# Side-chain recognition between a minibinder and an ImmA/IrrE metallo-endopeptidase

A lone histidine, following a pair of prolines in a loop, marked the site examined on this ImmA/IrrE family metallo-endopeptidase from Paenibacillus. Around it lay helices carrying both nonpolar and polar side chains, together with the start of the target chain.

Target sequence: MLSLYKCTPFEQWIEQICCSYRITRPEHLTIEYVSSRMNIWVYYQPFQSSHIDRGLGMYSINIDSRLSSEQQWEDFLHELCHVLRHSGNQFLMPESFLEWQEQDANSFVPYAAIPFFMLKRMELPPHQNDLIDLLTATFKVTRKLAKKRVEQIQRRILQGILDEEWRKQVAVMDHG

Starting minibinder, 74 residues: SSRSRFSDSDSSDANDEIDFLLNLLDDQEERLEEQEERADDGGDGDDSSAVRRERLREIRRAKEILRRMRERFA

Folding the sequences together gives this model.
Amino acid sequence: MLSLYKCTPFEQWIEQICCSYRITRPEHLTIEYVSSRMNIWVYYQPFQSSHIDRGLGMYSINIDSRLSSEQQWEDFLHELCHVLRHSGNQFLMPESFLEWQEQDANSFVPYAAIPFFMLKRMELPPHQNDLIDLLTATFKVTRKLAKKRVEQIQRRILQGILDEEWRKQVAVMDHG
Amino acid sequence: SSRSRFSDSDSSDANDEIDFLLNLLDDQEERLEEQEERADDGGDGDDSSAVRRERLREIRRAKEILRRMRERFA
């Protein structure tokens, strides 16, 4: 189904991480399973979600207890991105680098919540509302995140189509 | 007639993916056009209208590209 989808290096890395922790099916995409597999301590408190470096390669994530389960999962993934990809004391960093880290985490969440390597095994309906419904039900995410992922899917397929057309044009020019 | 695994499978899968994407873009275009009609009646802010019109242009260009690609894979 998604043969023209241009998989990003980010998504390849997500697949590698997931597989190394035996996170291979949508049912595995829960705070409880993922945090257990990655040995990350999770606490629920009534304030904004965050991550804490406890030292010696140990991390904890606080999840805002006031949020819905879908929003808590998305917050967990946002903080998980920082745990996996962003080390260092944020108070010592320039503002532009912190903004990059937050943009990176925001990009991570849709890809990690609805990973391509799981999507490619699914039969996807060609109508937007049905597709959003399927993604929210299967991956237990908010509709807002599912809508964002649908837009990503569209861009990745379009990019693959354009790359294939470019490749054909280059091949013709080489013989011309 | 000669057939290869890649030729048959790739052509069919490619057209299916183009049709999949065209259907999604049709839905999005229809939604944005409906919002544009309501904005003309209700008077949206210029920034909101500008973003919506830019998105419509992007969708329409993407659909044009996809239709041309579909003809080549036919």

Nothing was measured in a laboratory: the structures were predicted, and every outcome was judged from a computed score for the interface. Each variant was made from, and compared with, the best design up to that point, called the working design. At the outset, the binder had no reliable placement on the target.

## 1. F20Y

F20Y, in the binder's first helix, was predicted to impair binding. The mutation added a polar hydroxyl to an aromatic ring, but neither version docked convincingly, so no contact could account for the decline. The starting sequence remained the working design.

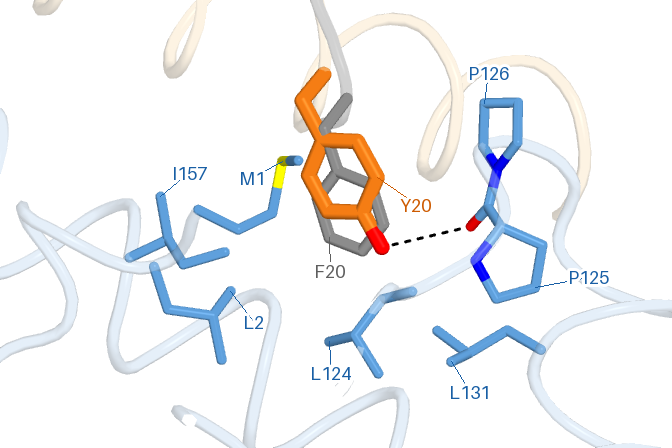
F20Y near target L124, P126 and I157, with the old side chain in gray, the new one in orange and target residues in blue. Only one of the repeated predictions is pictured each time, with dashes for its possible hydrogen bonds; the text goes by what most predictions agree on, which may be fewer bonds.

## 2. E17K

With E17K, the modelled interaction got weaker. This reversed a charge on the first helix, from a carboxylate to a long, flexible amine. The binder's position was uncertain before and after, leaving the cause unknown, and E17 was retained.

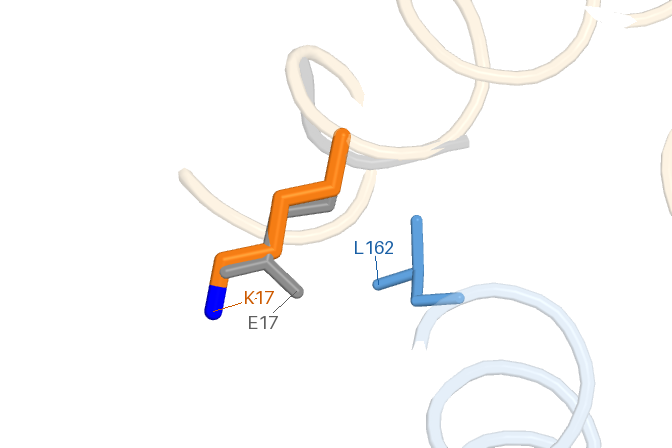
E17K near target L162, with the old binder superimposed on the new pose.

## 3. N23W and L24N

The variant combining N23W and L24N was inferior by the score. It placed a bulky ring at one position of the first helix and a small polar amide at the next. No dependable pose emerged, and the effects of the two mutations could not be separated. Both were discarded.

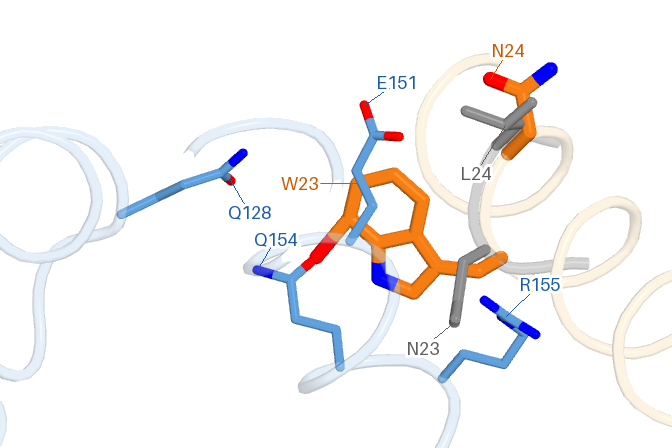
N23W and L24N near target Q128, E151 and Q154, with the old binder overlaid on the new pose.

## 4. E17T and R72K

Together, E17T and R72K were predicted to bind worse than the starting sequence. The former removed a negative charge from the first helix, while the latter exchanged one positive side chain for another in the second. With the complex still poorly defined, contacts offered no explanation, and neither was kept.

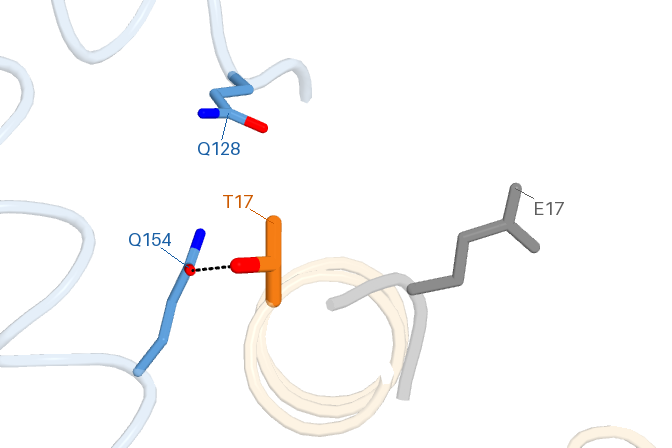
E17T near target Q128 and Q154, with the old binder laid over the new pose.

## 5. R31E

R31E was predicted to improve binding greatly. The binder now took up a definite position, in which E31 on its first helix formed a salt bridge with target K147 and a hydrogen bond to target Q128. Arginine would have presented a positive charge to that lysine, so the reversal plausibly turned repulsion into attraction. This variant became the working design.

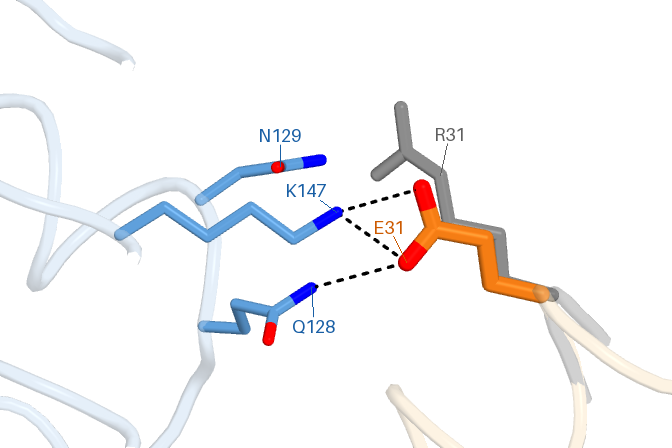
R31E beside target Q128, N129 and K147.

## 6. M69I

M69I, in the second helix, was superior by the score and was carried forward. Isoleucine rested against target I161 and E165, as methionine had, while binder F73 gained a contact with target K168. The shorter, branched side chain has less freedom to lose on binding, and it may have seated this end of the helix more closely.

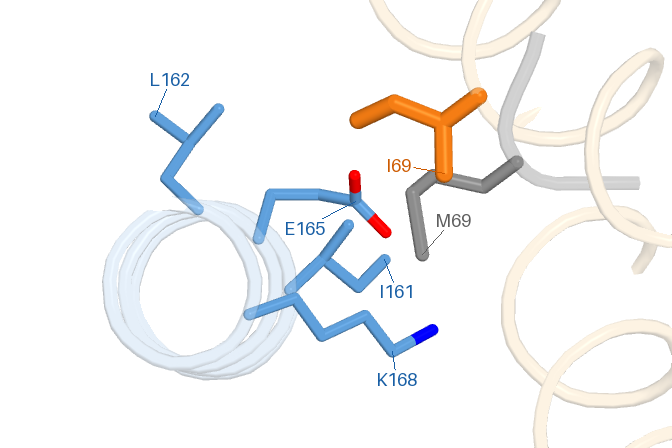
M69I facing target I161, L162, E165 and K168.

## 7. A14M and L25Y

When A14M and L25Y were introduced together, the modelled interaction got stronger. On the binder's first helix, A14 had only grazed target L4, whereas methionine lay against both L4 and E164. Similarly, tyrosine at position 25 packed against target Q154, which leucine had scarcely reached.

Both larger side chains appeared to cover more of the target, although the gain could not be assigned to either alone. The pair entered the working design.

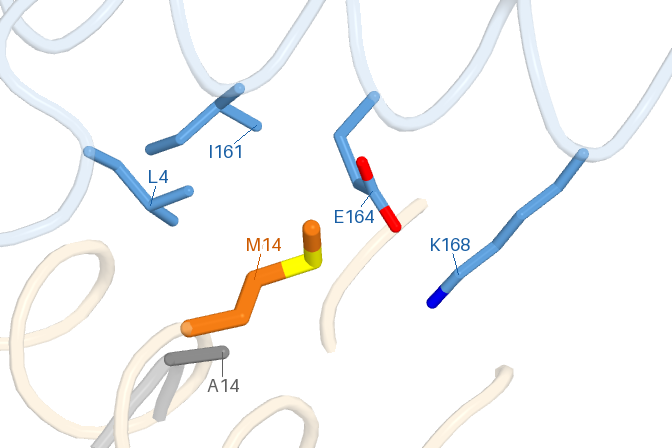
A14M alongside target L4, I161, E164 and K168.

## 8. E17A

E17A left predicted binding essentially unchanged. Binder E17 had touched target M1, L2, L4 and I157, with hydrogen bonds to S3 and to the backbone of S3 and L4. Alanine gave up those bonds and lay against target L4 and I161.

The glutamate's polar network evidently brought little net benefit, perhaps because stripping water from a carboxylate offsets the bonds it makes. The working design kept E17.

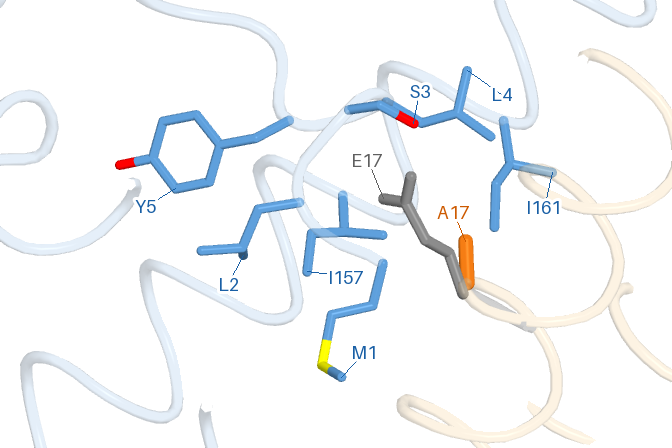
E17A beside target M1, L2, S3, L4, I157 and I161.

## 9. D13E

The D13E variant was level with the working design by the score. Aspartate at this first-helix position had no consistent partner, and the longer glutamate merely brushed target S3. Preserving the charge at the margin of the interface seemed to alter little, and D13 stayed.

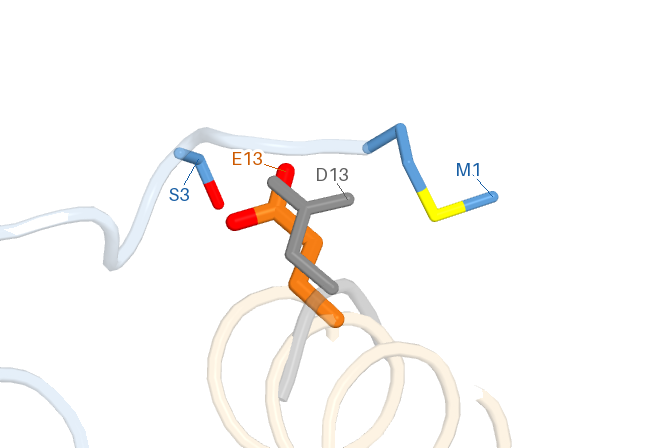
D13E near target M1 and S3.

## 10. N23M and L66Y

N23M with L66Y was predicted to bind far worse, and both were rejected. Binder N23 had leaned on target P126, while L66 on the second helix had packed against target L158 and I161. After the mutations, the binder could no longer be placed reliably.

A rigid tyrosine with a polar tip may have fitted poorly against that aliphatic surface, but the longer side chain at position 23 could also have been responsible.

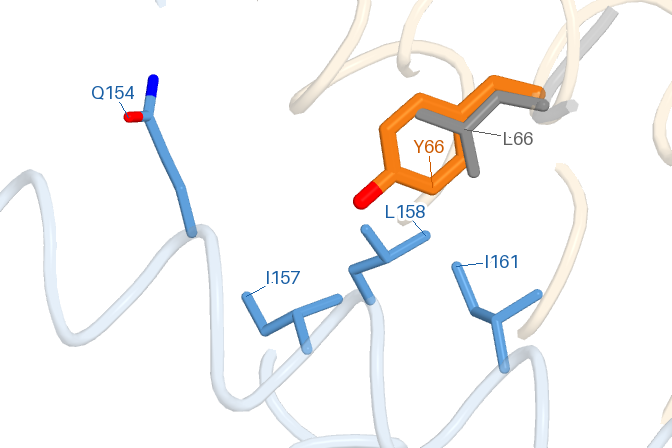
L66Y opposite target Q154, I157, L158 and I161.

## 11. L24F

L24F made the modelled interaction much weaker. Binder L24 had nestled among target P126, H127, Q128, L131 and Q154. Phenylalanine kept these neighbours and also reached target V150, but binder N23 lost its contact with target P126.

The ring was probably too large or too flat for the recess, displacing the helix even as it touched more of the target. Leucine was retained.

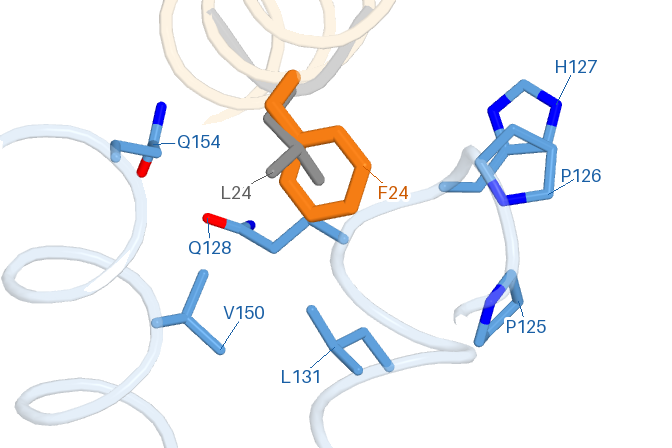
L24F among target P126, H127, Q128, L131, V150 and Q154.

## 12. F20L

Predicted binding held steady with F20L. The binder's phenylalanine had spanned target L124, P126 and I157, whereas leucine contacted only P126. An aromatic ring thus seemed unnecessary here, with a smaller nonpolar side chain covering the proline adequately. Since nothing was gained, F20 remained.

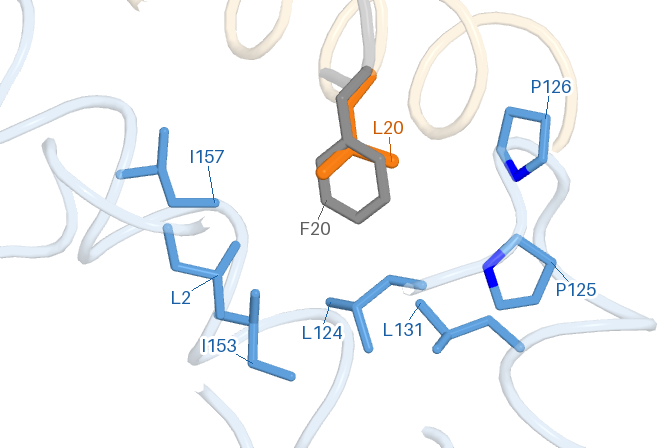
F20L next to target L124, P125, P126 and I157.

## 13. R72K

R72K, now tested alone, was neither superior nor inferior by the score. Lysine on the second helix preserved the salt bridge that arginine had made with target E165. Either long, positive side chain apparently suited this acidic partner, and the working design continued with R72.

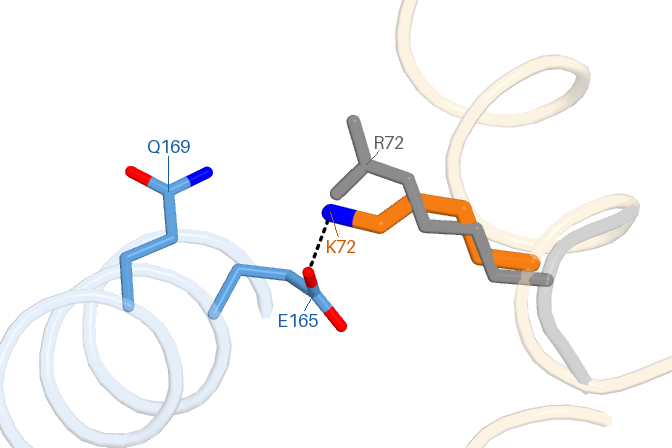
R72K near target E165 and Q169.

## 14. Y25I and Q28N

The combination of Y25I and Q28N was predicted to impair binding. Isoleucine still touched target Q154, as tyrosine had. Asparagine stayed against target Q128 but lacked the hydrogen bonds that binder Q28 had made to Q128 and Q154, and binder E31 also lost its bond to Q128. A new hydrogen bond from binder R55 to target Q154 and a salt bridge from binder E58 to target R155 did not compensate.

The shorter amide may have been unable to span the target's glutamines, though removal of the tyrosine ring could have contributed. Neither mutation was adopted.

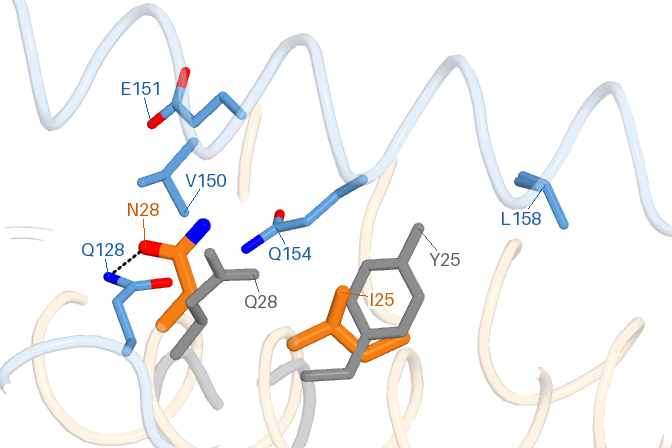
Y25I and Q28N facing target Q128, E151, Q154 and L158.

## 15. N23T

With N23T, the modelled interaction was about as strong as before. Threonine kept asparagine's contact with target P126 and added H127, while binder L24 traded target H127 for V150. This looked like a minor redistribution of packing around another compact polar residue. N23 was left in place.

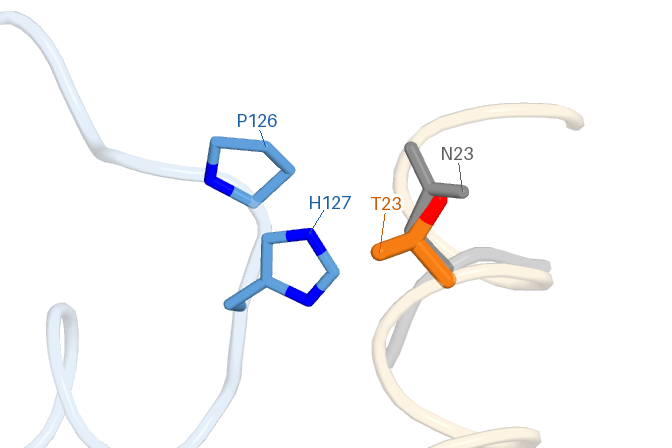
N23T against target P126 and H127.

## 16. L21H

The L21H variant was predicted to bind worse and was set aside. Binder L21 had packed against target Q154, I157 and L158. Histidine kept only I157 among these and hydrogen-bonded to the backbone of target M1.

The change spread along the helix: binder M14, F20 and L24 lost contact with target E164, I157 and Q154, respectively. Binder F20 gained target P125, and binder R55 and E58 engaged target Q154 and R155. A polar ring was probably a poor substitute for leucine on this largely nonpolar surface, despite the new interactions.

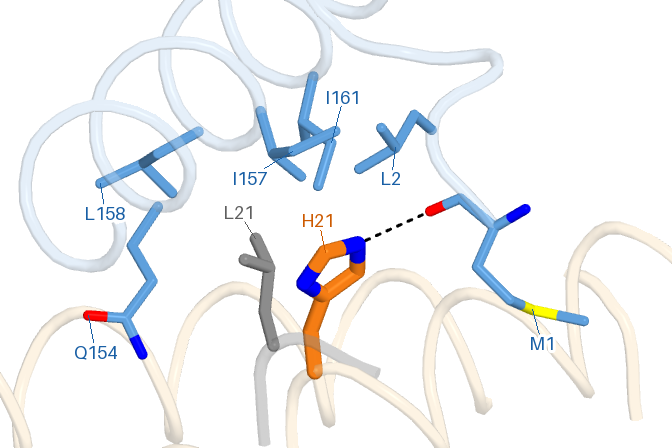
L21H near target M1, Q154, I157 and L158.

## 17. L24N

On its own, L24N was far inferior by the score. The binder's leucine had occupied the space bounded by target P126, H127, Q128, L131 and Q154, and with asparagine there was no longer a trustworthy pose.

Asparagine branches like leucine but is polar and costly to bury. Taken with L24F, this suggested that the recess required both nonpolar character and a particular shape. L24 stayed.

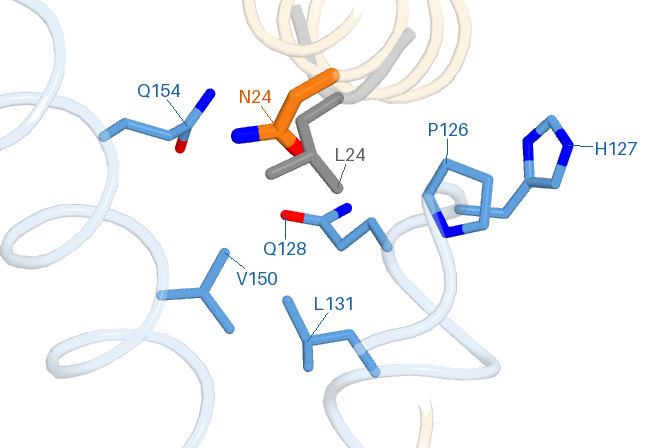
L24N near target P126, H127, Q128, L131 and Q154, with the variant superimposed on the earlier design's pose.

## 18. F20V

F20V weakened the modelled interaction and was not kept. Valine made no lasting contact where phenylalanine had covered target L124, P126 and I157. Binder E17 also lost its bond to the backbone of target L4, and binder L24 parted from target L131, although binder F73 gained target E165.

Because leucine had been tolerated, valine was probably too short to reach the proline. Its lower preference for helices may also have mattered.

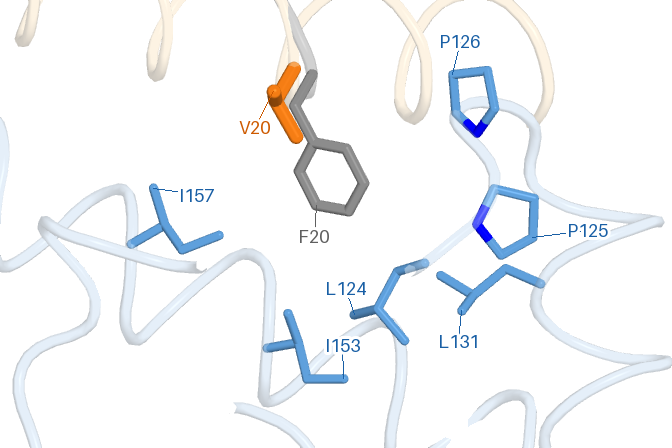
F20V opposite target L124, P126, L131 and I157.

## The final design and the target's preferences

The best design overall carried A14M, L25Y, R31E and M69I. It had a confidently modelled interface and was predicted to bind far better than the starting sequence.

Final sequence: SSRSRFSDSDSSDMNDEIDFLLNLYDDQEEELEEQEERADDGGDGDDSSAVRRERLREIRRAKEILRRIRERFA

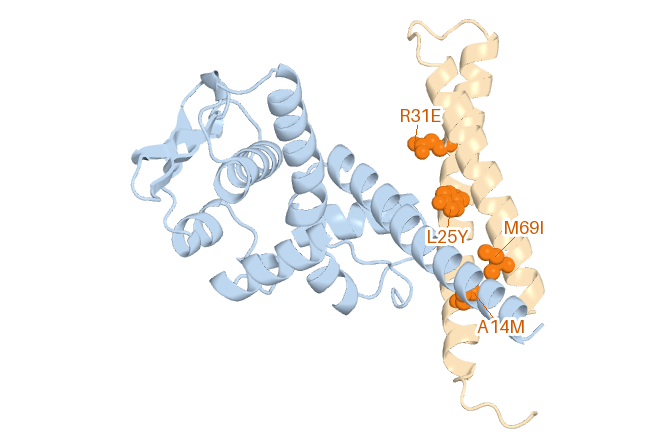
The final complex, with the target in pale blue, the binder in pale orange and the side chains that differ from the start as orange spheres.

The predictions favored a nonpolar core on the binder's first helix: leucine at position 24 in the recess by target P126 and L131, leucine at 21 against target I157 and L158, and phenylalanine or leucine at 20 over target P126. Beside this core, they favored an acidic residue at 31 facing target K147, the change that first produced a defined complex. Methionine at 14 and tyrosine at 25 helped as a pair, and glutamine at 28, linking target Q128 and Q154, appeared worth preserving.

On the second helix, the preferred model placed L66 and I69 against target I161, with isoleucine favored over methionine at 69. Arginine or lysine at 72 served equally opposite target E165. Elsewhere, position 13 accepted either acidic residue, 17 accepted alanine and 23 accepted threonine.

The predictions argued against arginine at 31, an aromatic ring or polar amide at 24, histidine at 21 and valine at 20. They also disfavored enlarging 23 and 66 together, or shortening 25 and 28 together. Across this site, they favored side chains of matching size, polarity and charge over those that simply added contacts.